# Designing a minibinder against CcmA

A phenylalanine flanked by arginines, on a helix that also carries a methionine and two tyrosines, marks this site. The target is CcmA from Chloroflexota, the ATP-binding protein of an ABC heme exporter, and the binder is a 74-residue minibinder with three helices. Every structure and binding effect here comes from computation, not experiment.

Target: MTPIIEAINITKVYDLRPVLRGVNLSLDQGERVILFGPNGAGKTTLLRIIATLIQPTMGELRLAGYPAKDYALTARGLIGVVMHSPLLYGDLTALENLRFYSRMYNLDRATREERMAEVLAAVGLKRRADDLVETFSRGMKQRLAIARAILHDPPIMLLDEPYTGLDQDAAATLDRVLTDVALEGRSILMITHNIPRGLAHADRLVILSKGRIVHDAAAKGMTPLAFSELYAEKTDMVSTR

Starting binder: LLEALFALEFITQNVDEEVLEEIKENQSKKIKKYWKKIDDDDDDDDDDDDFAEFAKDLVLDAEEIVFEAIAKEQ

The two are predicted to dock like this:
Amino acid sequence: MTPIIEAINITKVYDLRPVLRGVNLSLDQGERVILFGPNGAGKTTLLRIIATLIQPTMGELRLAGYPAKDYALTARGLIGVVMHSPLLYGDLTALENLRFYSRMYNLDRATREERMAEVLAAVGLKRRADDLVETFSRGMKQRLAIARAILHDPPIMLLDEPYTGLDQDAAATLDRVLTDVALEGRSILMITHNIPRGLAHADRLVILSKGRIVHDAAAKGMTPLAFSELYAEKTDMVSTR
Amino acid sequence: LLEALFALEFITQNVDEEVLEEIKENQSKKIKKYWKKIDDDDDDDDDDDDFAEFAKDLVLDAEEIVFEAIAKEQ
Repeated sequence: MTPIIEAINITKVYDLRPVLRGVNLSLDQGERVILFGPNGAGKTTLLRIIATLIQPTMGELRLAGYPAKDYALTARGLIGVVMHSPLLYGDLTALENLRFYSRMYNLDRATREERMAEVLAAVGLKRRADDLVETFSRGMKQRLAIARAILHDPPIMLLDEPYTGLDQDAAATLDRVLTDVALEGRSILMITHNIPRGLAHADRLVILSKGRIVHDAAAKGMTPLAFSELYAEKTDMVSTR
Repeated sequence: LLEALFALEFITQNVDEEVLEEIKENQSKKIKKYWKKIDDDDDDDDDDDDFAEFAKDLVLDAEEIVFEAIAKEQ
């Protein structure tokens, strides 16, 4: 089968500073890949390239078989993106935000309103639909970002540190929404440093360090303790036992 | 419309926080005004061409805000 995401020798340089140093990564359809790595390893840069938000310095990206350079508009319709700081309008209500994005995704006029209500309910924000987003907690903003990202029902989801900045209760609520709503039936690339939650979702575990992939293997049979030890070894951190 | 959406995402991912907040305030004000116009009009005239023009204008306005921020640094 053709991989749904195919990154080939992806290189990115900012002002003489290499951030990605020839990254090769592919995802099969329906596969859930969790990307780990220390801060500054290039994780967000790689995800932005795959989301077609920035271009690589060198290399090729294909999404669902389409070269992203030549077919970016087609490829972008296949992607739902949850960035660390999603574009949401604080002085609009949750519903007004979704109404705007439903039009930007050109959702079918006949079903647009039903879809907006459906995704709000799915992320547990039905009763907050008419509240201003600026009044939302960070966890609520992340759940609204998920609702936005799934409006057009994409086969690919790209998530950048979705749990970061959340307390334990908010993270657990978000994890339930991810499990029940966002990840089901989709191909997933998620960046997280939360090993237990990342392992729970993963078909494959990937570690990016200093702009290079240093581990890429099946998650089956991996425990959080074993992965923590592997991670420390691959990223030159001191192991603790 | 996807073209405009991703142009907005590109712009907002490549500016500093002060410029980003200015863009977001400009856009939210215009989005709110657009919805009020459509909701107050009894005609079902949320025309796909009208919205496409509106979305294009949002991108152009965001680009102008970025340009003015750069010009002020000179």

Each trial makes swaps in the incumbent, the best design so far, and only an improvement replaces it. Residues belong to the binder unless marked as the target's.

## Helix 2 and its surroundings

Trial 1 makes A4L and W35F, and the variant is predicted to bind better than the incumbent. Position 4 only grazes target M104, before and after. On helix 2, the smaller ring of F35 keeps target R99 and F100 but leaves target E96. Phenylalanine may fit this spot better, though neither swap is tested alone. Both carry forward.

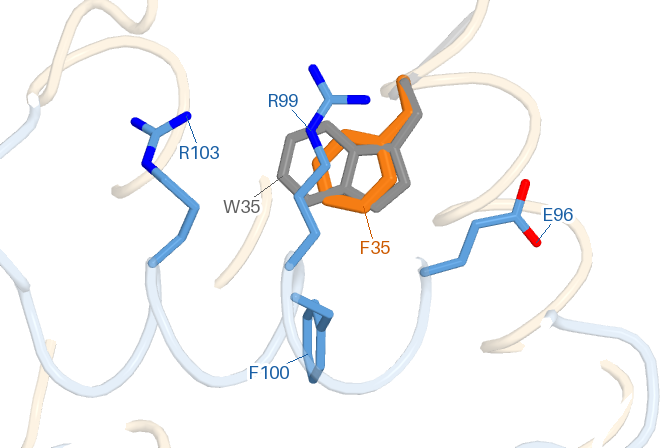
W35F beside target E96, R99, F100 and R103, with the old side chain gray, the new one orange and target residues blue. These views use one predicted model apiece and draw its polar contacts as dashes; the text counts only contacts that most of the models share.

In trial 2, the model says E9A, K24H, F35L and D45Q weaken the interface. A9 loses the salt bridge to target R148, and L35 trades target F100 for E96. H24 stays against target L87, while position 45 remains unengaged. The lost aromatic contact is one plausible cause.

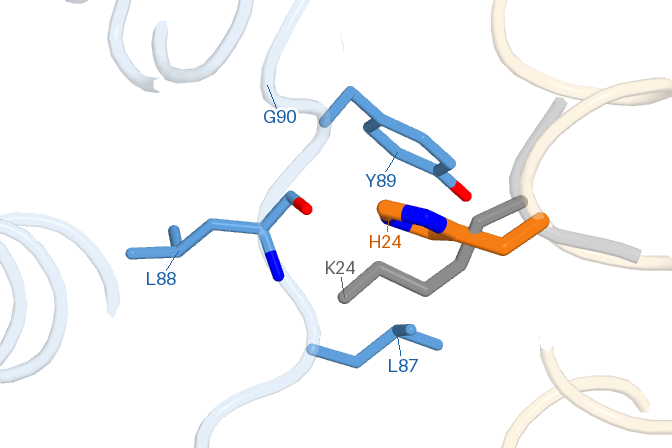
K24H with target L87, L88, Y89 and G90.

## The flanking helices

Trial 3 changes the binder by E3M, F6N and A55V, with no net effect on predicted binding. M3 and V55 keep their predecessors' partners, target L73 and M104 respectively. On helix 1, N6 retains the contacts of F6 with target L53 and R76 and adds hydrogen bonds to target T52 and R76, perhaps compensating for the missing ring.

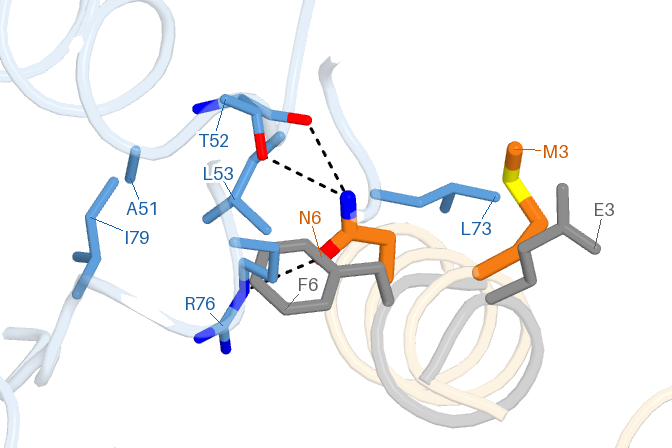
F6N and E3M with target T52, L53, L73 and R76.

For predicted binding, trial 4's L1F, F35A, D39E and F51W are strongly detrimental. A35 no longer reaches target R99 or F100, and E39 drops the salt bridge to target R99. F1 adds target N106. On helix 3, W51 keeps target F100, R103 and M104, but nearby A55 loses target M104. Stripping the ring from position 35 probably contributes.

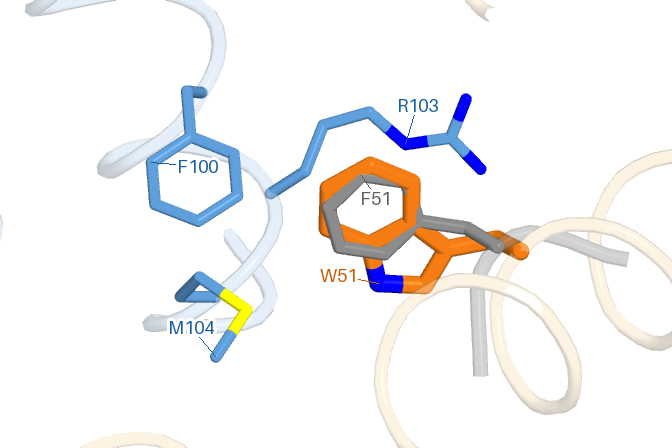
F51W against target F100, R103 and M104.

Trial 5 brings L4T, Q27I and F51A, and a predicted loss of affinity. T4 still just brushes target M104. I27 touches target Y89 but cannot hydrogen-bond to it as Q27 does, and A51 retains target R103 while losing F100 and M104. Either loss could matter.

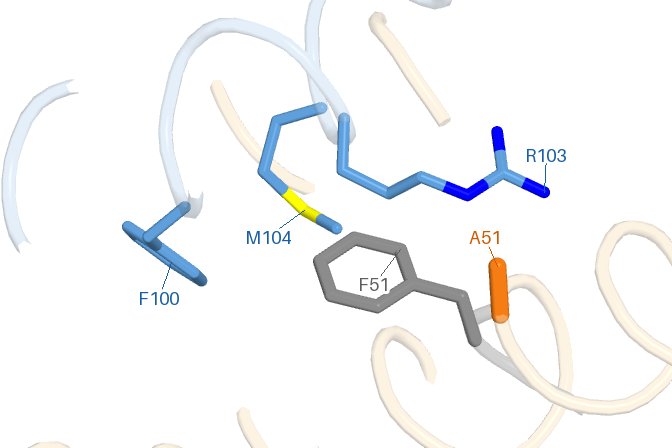
F51A with target F100, R103 and M104.

## The target loop around Y89

With L1I, E9Q, S28R and K32H, trial 6 is predicted to perform far worse than the incumbent. The model cannot place this binder reliably, so its new contacts are unknown. In the incumbent, L1 meets target M104, E9 pairs with target R148, and S28 and K32 hydrogen-bond to target D91. Arginine might crowd the loop at position 28, but that is conjecture.

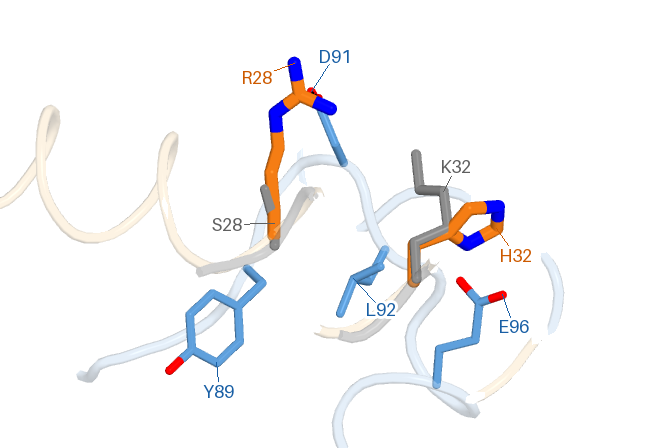
S28R and K32H near target Y89, D91, L92 and E96.

The model says trial 7's T12M and K24R leave binding about the same. M12 rests against target L87 as threonine does, while position 24 shifts from target L87 to Y89. This edge seems able to accommodate longer side chains.

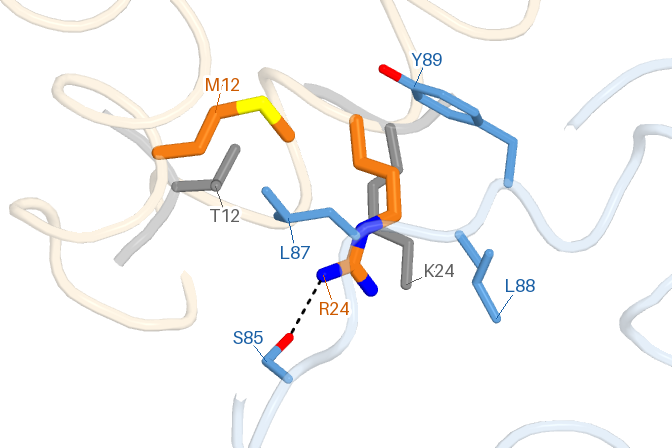
K24R and T12M with target S85, L87, L88 and Y89.

## Helix 1 and the acidic loop

Trial 8 introduces E9I, D39F, D44S and D45E, and no net change in binding is expected. I9 exchanges the salt bridge with target R148 for nonpolar contact with target L53. F39 and S44 give up bridges to target R99 and R109 respectively, and E45 finds no partner. These charge pairs appear dispensable here, although the new packing may mask a cost.

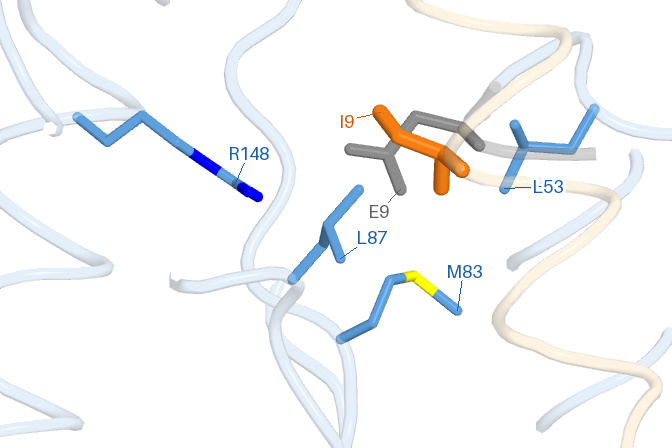
E9I among target L53, M83, L87 and R148.

In trial 9, L1M, L2R and L58E are highly detrimental to modelled binding. M1 keeps target M104, but R2 leaves target R76 and Y105 for G77, and E58 loses target F100. Putting charges where leucines cover aromatic rings is the likely problem.

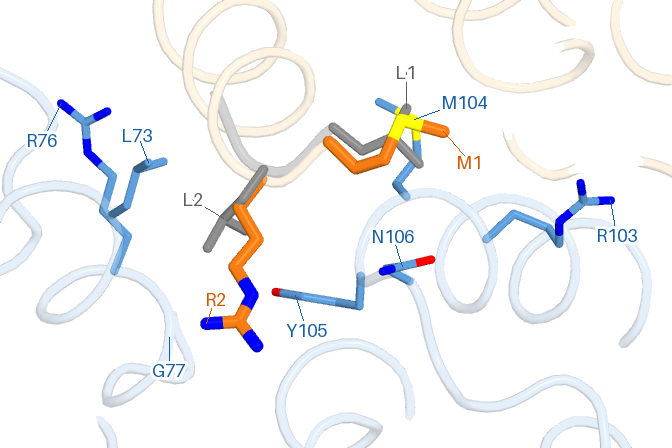
L2R and L1M with target R76, G77, M104 and Y105.

Trial 10 tests E3D, D39E and D46E, and predicted affinity is essentially unchanged. The shorter D3 loosens its contact with target L73, E39 loses target R99, and in the loop, E46 only skims target R103 and R109 where D46 bridges to R103. Such pairs may be worth little because water competes for exposed charges.

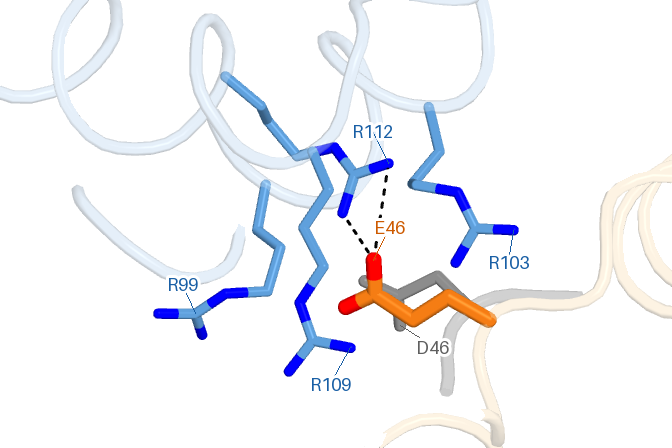
D46E near target R99, R103, R109 and R112.

Trial 11, with L1V and L5I, performs on par with the incumbent in the model. V1 still meets target M104, and I5 keeps target M104 and Y105 while losing Y101. Modest changes of aliphatic shape seem tolerated here.

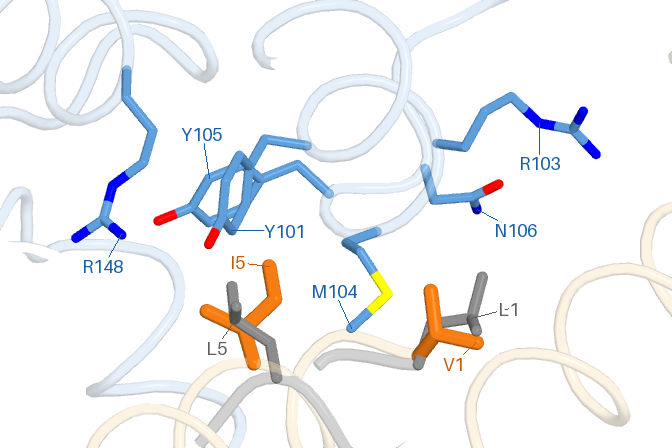
L5I and L1V with target Y101, M104 and Y105.

The model says trial 12's F6D, F10W, Q27M and D46Q weaken the interface. D6 gains a salt bridge to target R76 but loses target L53, which N6 retained. M27, like I27, lacks the hydrogen bond to target Y89. W10 remains marginal beside target L53 and I54, and Q46 loses target R103. Positions 6 and 27 are both plausible sources of the decline.

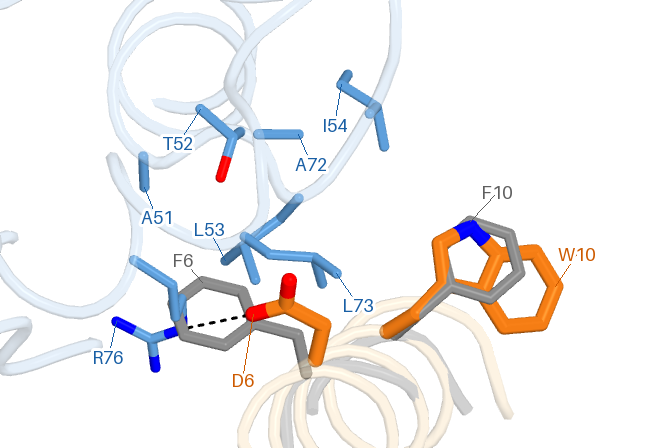
F6D and F10W with target L53, I54 and R76.

## Where helix 2 meets the target loop

Trial 13 changes the binder by T12A, S28A and D46E, and predicted binding is enhanced. A12 keeps target L87. A28 gives up the hydrogen bond to target D91 and nestles against target Y89 and L92, while E46 moves from target R103 to R109. Since D46E also appeared in a neutral trial, the alanines are the likelier contributors, with a methyl group plausibly suiting the nonpolar neighbours of position 28. All three carry forward.

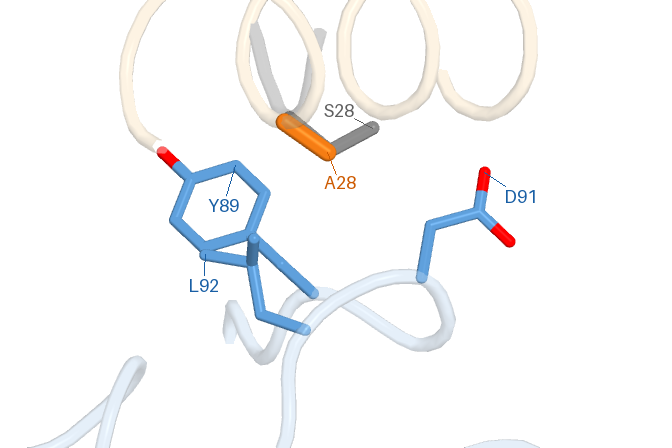
S28A beside target Y89, D91 and L92.

For computed binding, trial 14's F6S, Q13S, K24F and Y34D are severely detrimental. S6 hydrogen-bonds to target R76 but, like D6, loses target L53. S13 loses target M83 and the backbone of target S85, and F24 lies along target L87, L88 and Y89 without lysine's hydrogen bond to the L88 backbone. D34 gains a salt bridge to target R103, which apparently cannot offset the losses.

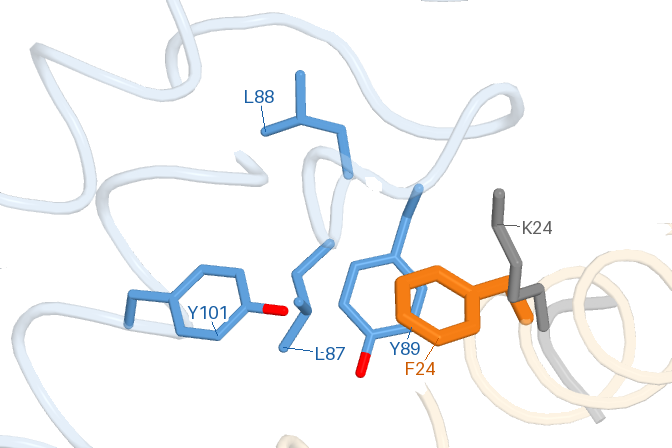
K24F with target L87, L88, Y89 and Y101.

Trial 15 makes Q27H, D39E and F54L, with no appreciable change in predicted affinity. H27 preserves both the packing and the hydrogen bond with target Y89, which may explain why it fares better than isoleucine or methionine. E39 again loses target R99, and L54 gives up a faint contact with target F100.

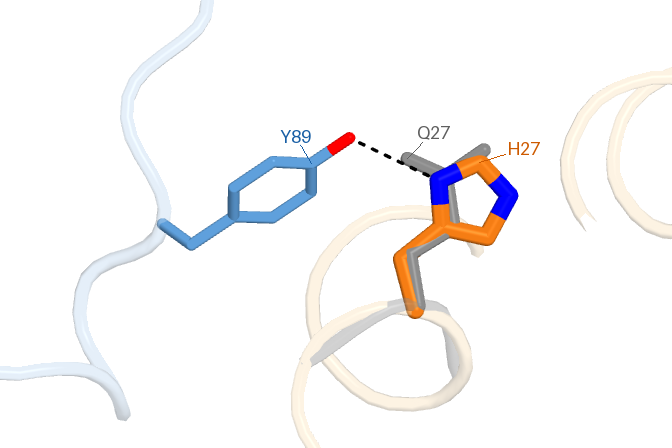
Q27H beside target Y89.

## The charged rim and helix 1

Carrying E3D, E25K, I38E and D45V, trial 16 is predicted to outperform the incumbent. K25 replaces a like charge near target D91 with a salt bridge. E38 bridges to target R99 and R103, where isoleucine hardly reaches R99. D3 loosens from target L73, and V45 grazes target R109. The new charge pairs on helix 2 are the likeliest explanation, though neither is isolated. All four swaps carry forward.

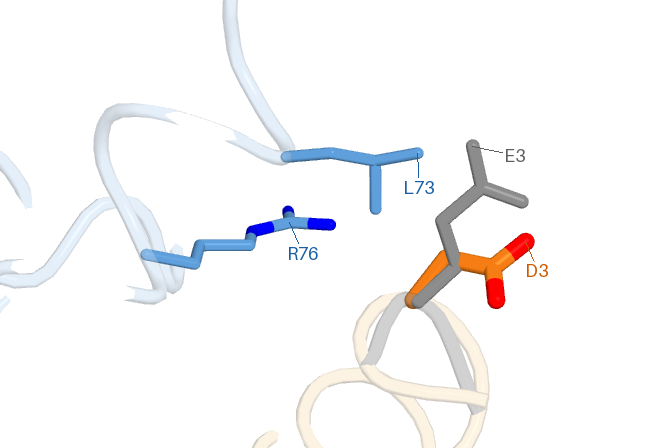
E3D near target L73 and R76.

In trial 17, the model says L2R and L5F weaken the interface. R2 again abandons target R76 and Y105, despite gaining a hydrogen bond to the backbone of target L73. F5 keeps target Y101, M104 and Y105 and adds R148. Both variants with L2R decline, which points to that swap without clearing L5F.

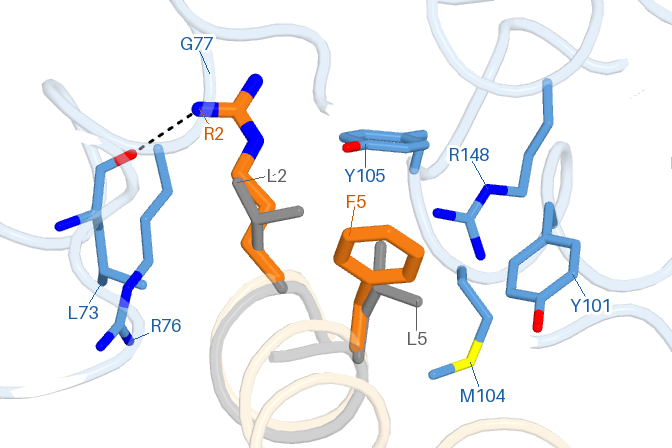
L5F and L2R with target L73, G77, Y101, M104, Y105 and R148.

## What the target wants

The overall best design comes from trial 16 and is predicted to bind far better than the start. It carries E3D, A4L, T12A, E25K, S28A, W35F, I38E, D45V and D46E.

Final binder: LLDLLFALEFIAQNVDEEVLEEIKKNQAKKIKKYFKKEDDDDDDVEDDDDFAEFAKDLVLDAEEIVFEAIAKEQ

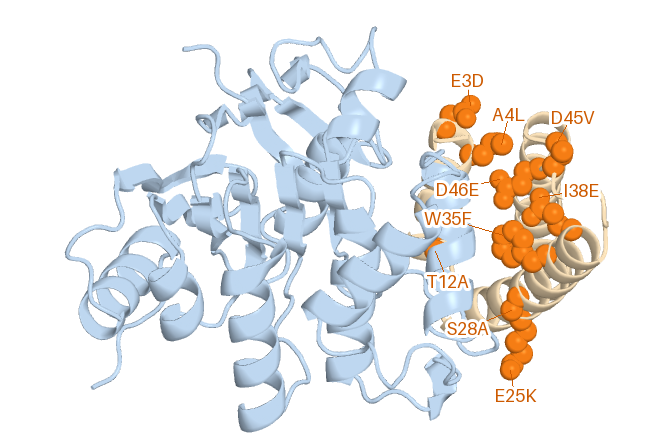
The final complex, with the target pale blue, the binder pale orange and side chains that differ from the start as orange spheres.

Because swaps come in groups, preferences at single positions remain inferences. The predictions favor nonpolar cover over target F100, Y101, M104 and Y105, supplied by L2, L5, I31, F35, F51 and L58. Phenylalanine is the preferred residue at 35 and 51. Position 6 appears to need contact with target L53, through phenylalanine or asparagine.

Along the target's Y89 loop, the predictions favor a hydrogen-bonding side chain at 27 and a small one at 28, with Q13 and K24 reaching the target backbone. At the rim, they favor lysine at 25 facing target D91 and glutamate at 38 facing target R99 and R103, while the salt bridges from 9, 39 and 44 seem more negotiable.

The changes to avoid, by these predictions, are charges at 2 or 58, loss of the rings at 35 or 51, serine or aspartate at 6, a purely nonpolar residue at 27, and possibly bulk at 28.